Scientist: The target is the pilus assembly protein PilP from Shimia: MSDKTPKHVADQATTKGAMRQRNRLTLIGVMGNEKNPYALLMTTNRRILRVKLGDNTPGGRVAAIGKDTIVLNGGGRTTTLEIPG

The starting binder is a nanobody, numbered sequentially like the target: QVQLVESGGGMVQPGGSLRLSCAASGFTFSDYDMSWVRRAPGKGPEWVSYISKSGSTTLYADSVKGRFTISRDNAKNTLYLQMNSLKPEDTALYYCARISKDTGELDYWGQGTQVTVSS

Backbone model:
């Protein structure tokens, strides 16, 4: 499954243009300690966001920060980013 | 075609336990990270838990950490959510969801299974 929502679901979907713009967050690092982790996210214009649990980002609110993973949740969507390998 | 079918919901009293299952078909289950998402009445979807494709990494929303355990059996194409110490605020329709390899967004989910926690 390389890059596509199934066609029957996509045919019912709203426009996808706005989604592609905000989907370009990259998780570049996780720092801090287990009790107070924070993450570094890079935006499409190469700005660095430093975020902690509960912070808002262009991709949604930070729902969880793992060792090499972040979960963003908001606007009815959930996005999971991993450090590029 | 991709299918995800949740089961195991029901009614329980506060403090009770339930185990949800999600049967996956139509794709190579072991290639995909998975999540559980829930929708309480009158609210939007809330992310609950994440598990990596190998099962080696799990994450939980703060509201369920320590009470819920996500797991998977790649040989049986099945995702699980063990829910303990259930509270009334856990009442929701629970969805099993597949995470897109390309975008990290949820690209497929099932019909959901209802969990109701009430005295």
């Amino acid at each position: 499954m390389s890059d596509k929502t199934p066609k029957h679901v996509a045919d019912q979907a709203t426009t996808k243009g706005a989604m592609r713009q905000r989907n370009r967050l990259t998780l570049i690092g996780v720092m801090g300690n287990e009790k107070n982790p924070y993450a570094l996210l890079m935006t499409t214009n190469r700005r660095i966001l430093r975020v902690k649990l509960g912070d808002n980002t262009p991709g949604g609110r930070v729902a969880a920060i793992g060792k090499d993973t972040i979960v963003l949740n908001g606007g009815g969507r959930t996005t999971t980013l991993e450090i590029p390998g | 075609q991709v299918q995800l079918v949740e089961s195991g919901g029901g009614m329980v009293q506060p403090g009770g336990s339930l185990r949800l299952s999600c049967a996956a078909s139509g794709f190579t289950f072991s290639d995909y990270d998975m999540s559980w998402v829930r929708r309480a009445p009158g609210k939007g979807p809330e992310w609950v838990s994440y598990i990596s494709k190998s099962g080696s990494t799990t994450l939980y929303a703060d509201s369920v950490k320590g009470r819920f355990t996500i797991s998977r059996d790649n040989a049986k194409n099945t995702l699980y959510l063990q829910m303990n110490s259930l509270k009334p605020e856990d009442t929701a329709l629970y969805y099993c969801a597949r995470i897109s390899k390309d975008t990290g967004e949820l690209d497929y989910w099932g019909q959901g299974t209802q969990v109701t926690v009430s005295s």

All structures and binding effects here are computed predictions, not measurements.

Leu106, in the binder's CDR3, rests against target Thr78. Does L106D disrupt association?

Colleague: No, it is predicted to promote association and becomes the baseline. The binder shifts, and Asp106 forms a backbone-to-backbone hydrogen bond with Thr78. Binder Glu105 gains a salt bridge to target Arg77, and binder Thr103 meets target Met19. Aspartate may help the loop settle along the target strand.

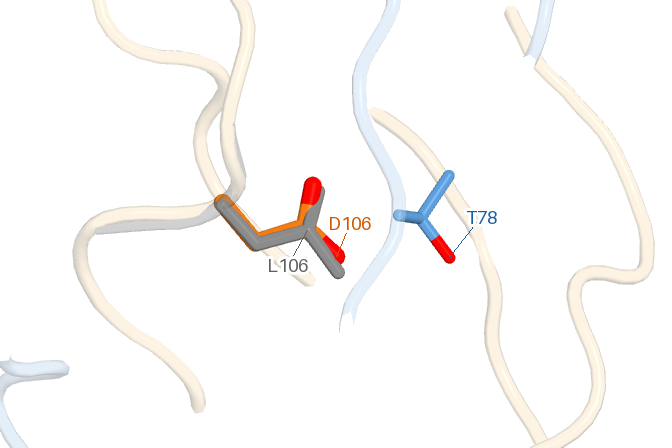
L106D beside target Thr78, with the old side chain gray, the new one orange and target residues blue. Here and below, any dashes link polar atoms that lie close in one sampled model; the description keeps to bonds found in a majority of the models.

Scientist: Gly104 in CDR3 shares a backbone hydrogen bond with target Thr80. With G104A, does the binder become less sticky?

Colleague: Yes, much less sticky in the prediction, so glycine stays. No reliable bound arrangement emerges. The loop may need a backbone shape that glycine adopts most easily.

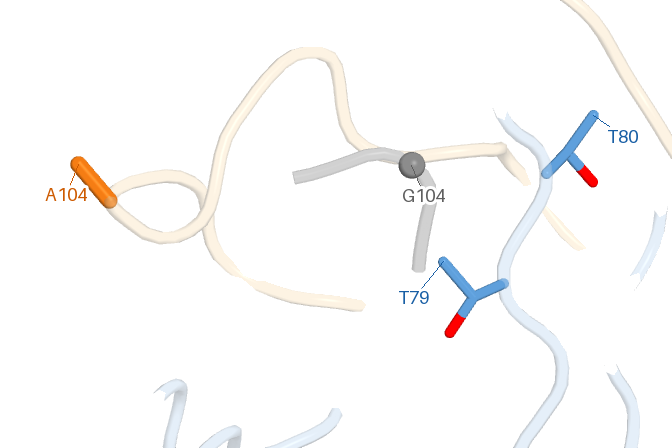
G104A with target Thr79 and Thr80.

Scientist: Asp33 in CDR1 sits near target Glu82, another negative charge. With D33N, would the complex be more or less stable?

Colleague: Far more stable, as modelled, and the edit joins the baseline. Asn33 hydrogen-bonds to Glu82, while the binder moves and its Thr103 leaves target Met19. The neutral amide probably replaces repulsion with attraction at nearly the same size.

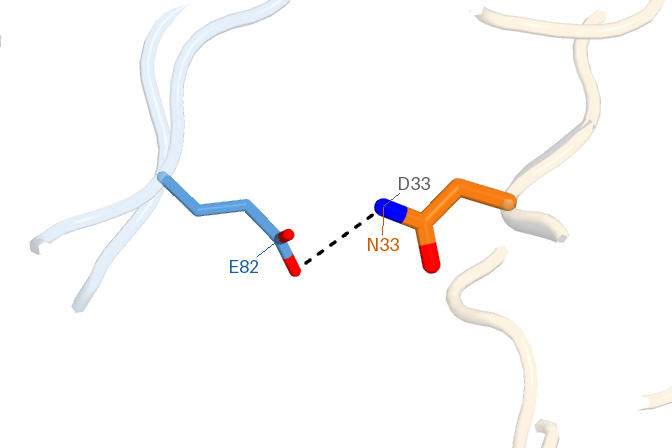
D33N with target Glu82.

Scientist: Binder Asp106 has its backbone bond to target Thr78. Is the D106G variant stronger or weaker than the baseline?

Colleague: Weaker, by prediction. Gly106 only grazes Thr78. The binder repositions, its Tyr108 reaching target Lys7 while its framework Trp47 loses packing against target Asn73. Extra flexibility may loosen the backbone pairing.

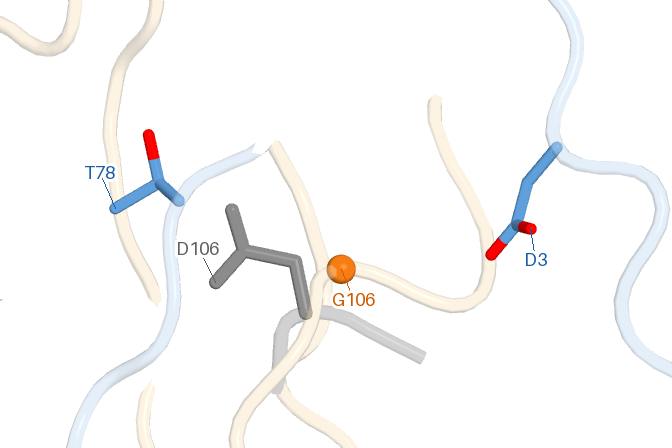
D106G with target Asp3 and Thr78.

Scientist: Would D106P, at that same link to target Thr78, disrupt binding?

Colleague: Yes, predicted binding is severely disrupted. Pro106 hardly reaches Thr78, and binder Trp47 again loses its packing on target Asn73, although binder Thr57 gains a hydrogen bond to target Asp68. Proline's rigid ring and missing amide hydrogen probably suit strand pairing poorly.

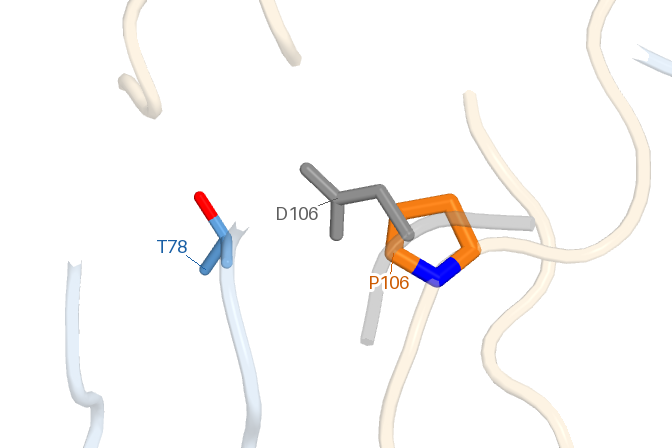
D106P with target Thr78.

Scientist: Back at binder Gly104, bonded to target Thr80, would the G104N variant outcompete the baseline?

Colleague: No, it is expected to lose. Asn104 keeps the backbone bond and adds contact with target Leu81, with the binder shifting. A side chain here may strain the loop, though bulk alone cannot explain why alanine fares worse.

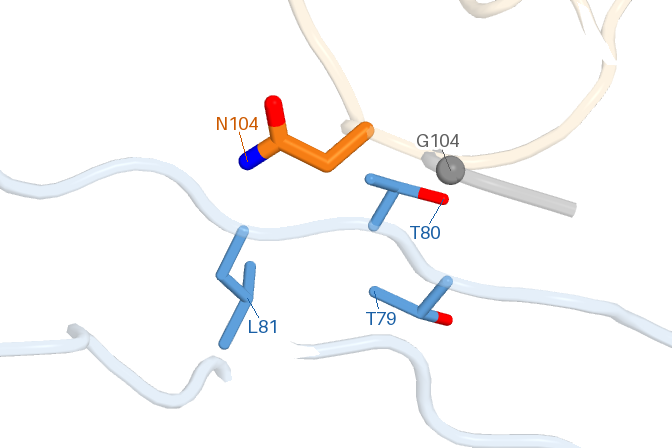
G104N with target Thr79, Thr80 and Leu81.

Scientist: Thr103 in CDR3 just brushes target Arg24, Thr79 and Leu81. Does T103Y disrupt association?

Colleague: No, computed association is about unchanged, and the baseline keeps threonine. Tyr103 lies against all three and hydrogen-bonds to the backbone of target Leu25. Why these added contacts bring no clear gain is not evident.

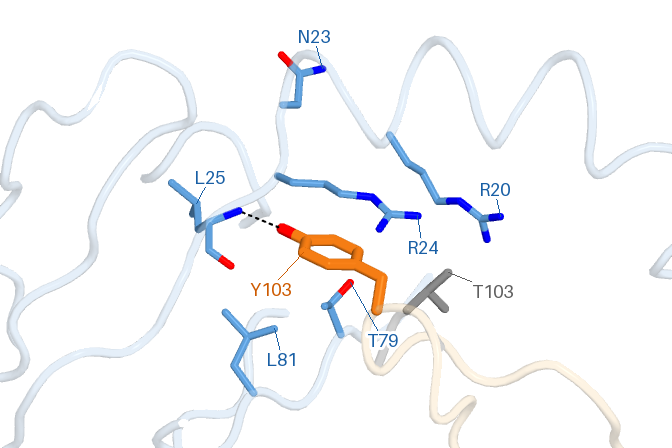
T103Y with target Arg20, Asn23, Arg24, Leu25, Thr79 and Leu81.

Scientist: Ile99 in CDR3 presses against target Thr80. With I99T, does the binder become less sticky?

Colleague: Yes, it is predicted to be far less sticky. Thr99 makes only faint contact with Thr80. The smaller, more polar side chain probably covers that surface poorly.

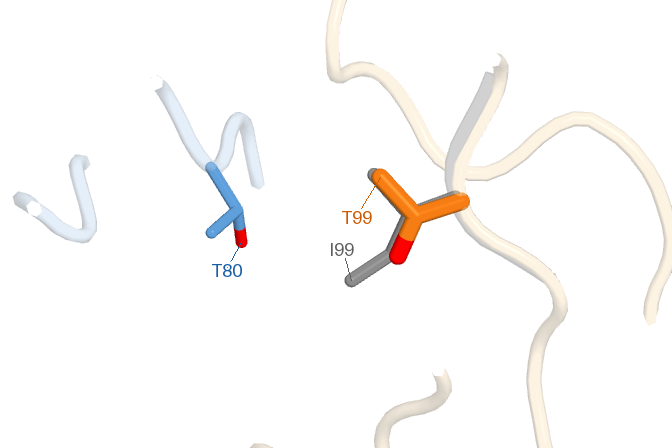
I99T with target Thr80.

Scientist: Leu59 in CDR2 nestles against target Ala64, Gly66 and Thr69. Would L59V make the complex more or less stable?

Colleague: Much less stable, as modelled. Val59 merely skims Ala64 and Gly66, the binder shifts, and its Trp47 loses packing against target Asn73. Valine seems to lack the reach to fill this shallow patch.

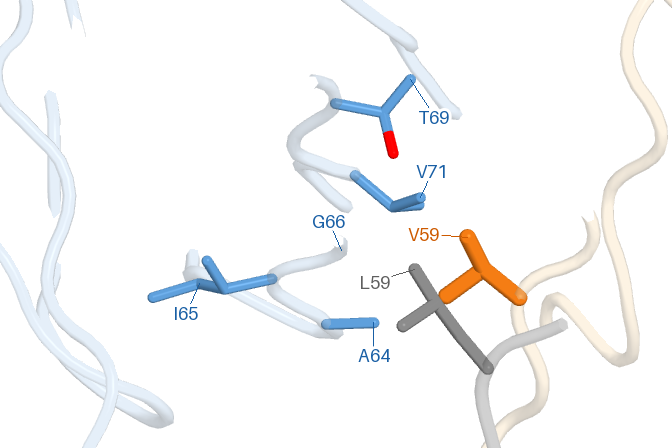
L59V with target Ala64, Ile65, Gly66, Thr69 and Val71.

Scientist: Asp107 in CDR3 has no lasting contact with the target. Is the D107M variant stronger or weaker than the baseline?

Colleague: Far weaker in the prediction, with no dependable placement on the target. Direct contacts don't explain it, but aspartate might support the loop's shape.

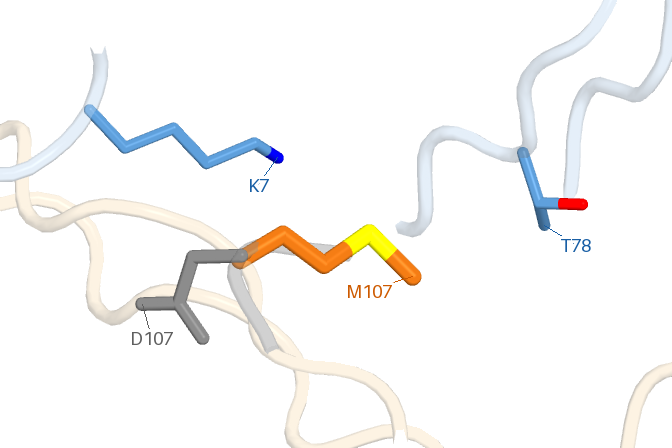
D107M with target Lys7 and Thr78.

Scientist: In CDR2, Tyr50 lies against target Thr69 and Thr80, and Leu59 covers target Ala64, Gly66 and Thr69. Would Y50W with L59E disrupt binding?

Colleague: Yes, modelled binding is badly disrupted, and no convincing complex emerges. The larger ring might crowd the threonines, or glutamate might bury a charge on an uncharged patch. This variant cannot separate the two effects.

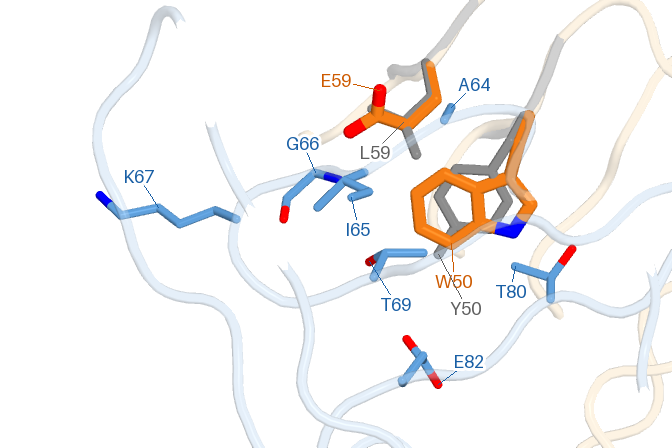
Y50W and L59E with target Ala64, Ile65, Gly66, Lys67, Thr69, Thr80 and Glu82.

Scientist: Returning to binder Asp107, which lacks a steady target partner, would the D107V variant outcompete the baseline?

Colleague: No, it is predicted to lose. The binder shifts, its Val107 grazing target Val9 and Gln12 and its Asp106 gaining packing against target Thr78. As with methionine, a nonpolar replacement may disturb the loop itself.

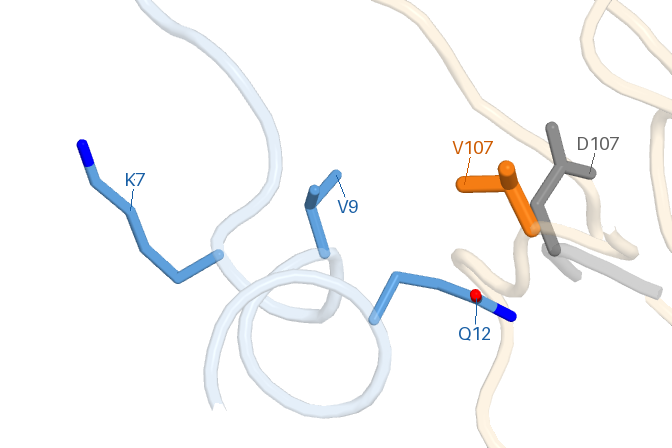
D107V with target Lys7, Val9 and Gln12.

Scientist: Binder Leu59 still covers target Ala64, Gly66 and Thr69. Does L59I disrupt association?

Colleague: Yes, computed association falls sharply. Of those three, Ile59 keeps only Thr69. Isoleucine matches leucine in size but branches next to the backbone, like valine, so shape probably matters as well as greasiness.

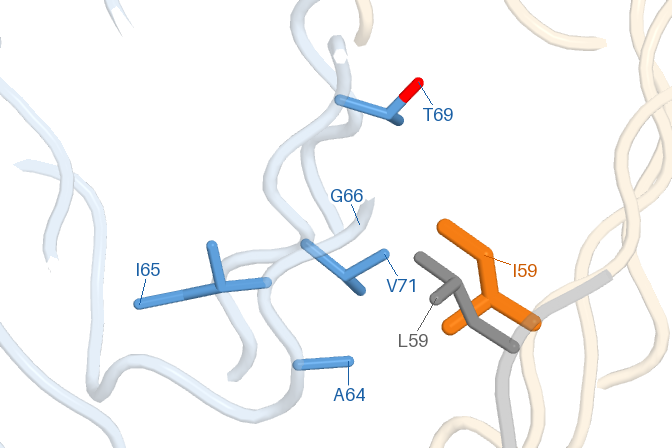
L59I with target Ala64, Ile65, Gly66, Thr69 and Val71.

Scientist: Binder Asp106 pairs with the backbone of target Thr78. With D106Y, does the binder become less sticky?

Colleague: Yes, less sticky, as predicted. Tyr106 leans on Thr78 without the backbone bond. The binder moves, its Thr57 gaining a hydrogen bond to target Asp68 and its Trp47 losing packing against target Asn73. As with leucine, packing seems a poor substitute for pairing.

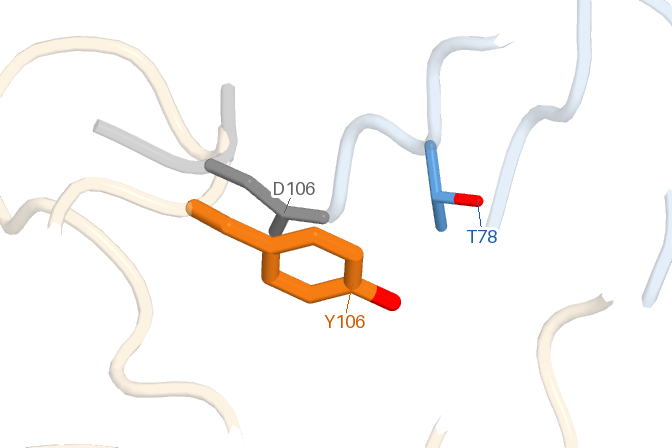
D106Y with target Thr78.

Scientist: Asp31 in CDR1 has no consistent target contact, and Thr57 in CDR2 lightly touches target Asp68 and Thr69. With D31S and T57S, would the complex be more or less stable?

Colleague: More stable, by prediction, and both edits enter the baseline. Neither serine holds a steady target contact, so contacts don't explain the gain, and neither edit can be credited alone.

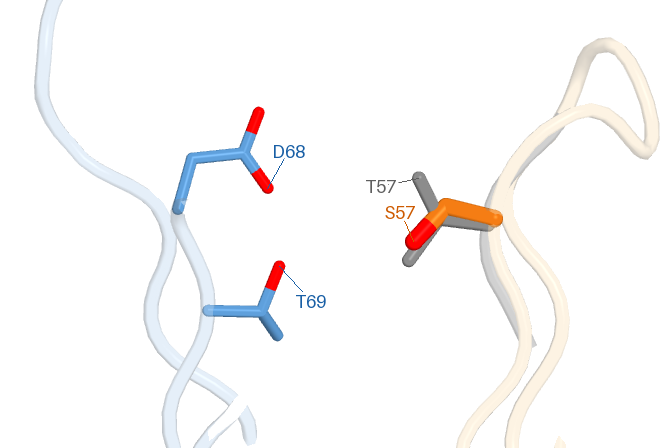
T57S with target Asp68 and Thr69.

Scientist: In this baseline, Asp106 retains its backbone bond to target Thr78. Is the D106S variant a stronger or weaker binder?

Colleague: Weaker, as modelled, so aspartate stays. Ser106 scarcely meets Thr78, suggesting that being small and polar is not enough. Aspartate's charge may help position the loop for pairing.

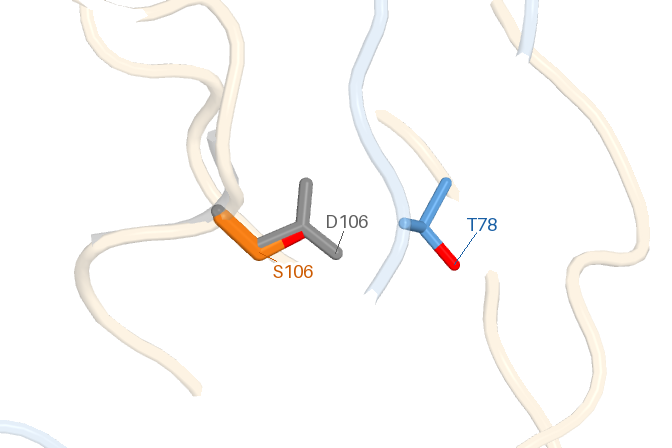
D106S with target Thr78.

Scientist: Which design is best overall?

Colleague: The one carrying D31S, D33N, T57S and L106D: QVQLVESGGGMVQPGGSLRLSCAASGFTFSSYNMSWVRRAPGKGPEWVSYISKSGSSTLYADSVKGRFTISRDNAKNTLYLQMNSLKPEDTALYYCARISKDTGEDDYWGQGTQVTVSS

It is predicted to bind far better than the starting nanobody, with moderate confidence in the modelled interface.

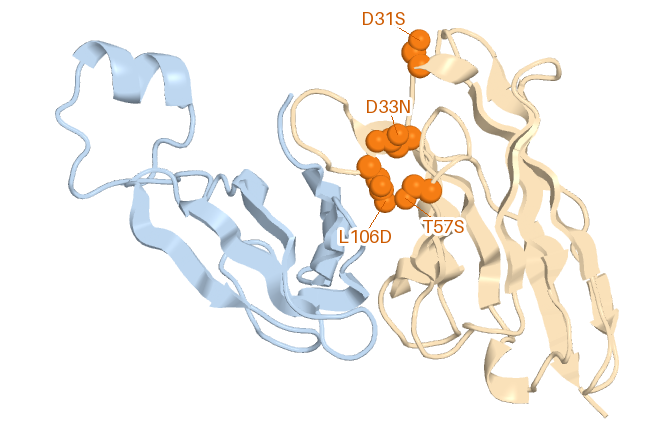
The final complex, with the target pale blue, the binder pale orange and the side chains changed by D31S, D33N, T57S and L106D as orange spheres.

Scientist: What does this target want from a binder?

Colleague: The predictions favor a CDR3 that pairs with the target's strand, binder Gly104 and Asp106 bonding through their backbones to target Thr80 and Thr78. Between them, the binder's acidic Glu105 forms a salt bridge with target Arg77. Opposite target Glu82, they favor a neutral hydrogen-bond donor, binder Asn33.

They also favor closely fitted nonpolar side chains: binder Ile99 on target Thr80, and binder Leu59 over target Ala64, Gly66 and Thr69. Binder Trp47 spans target Ala63, Ala64, Val71, Asn73 and Thr78, binder Tyr50 covers target Thr69 and Thr80, and binder Pro45 meets target Gly76, though no variant isolates what these three positions need.

On the binder, the predictions argue against a negative charge at 33, branching next to the backbone at 59, a smaller polar residue at 99, and replacing Gly104 or Asp106. They also favor keeping Asp107, even without a steady target partner, while extra contacts such as those of binder Tyr103 need not help.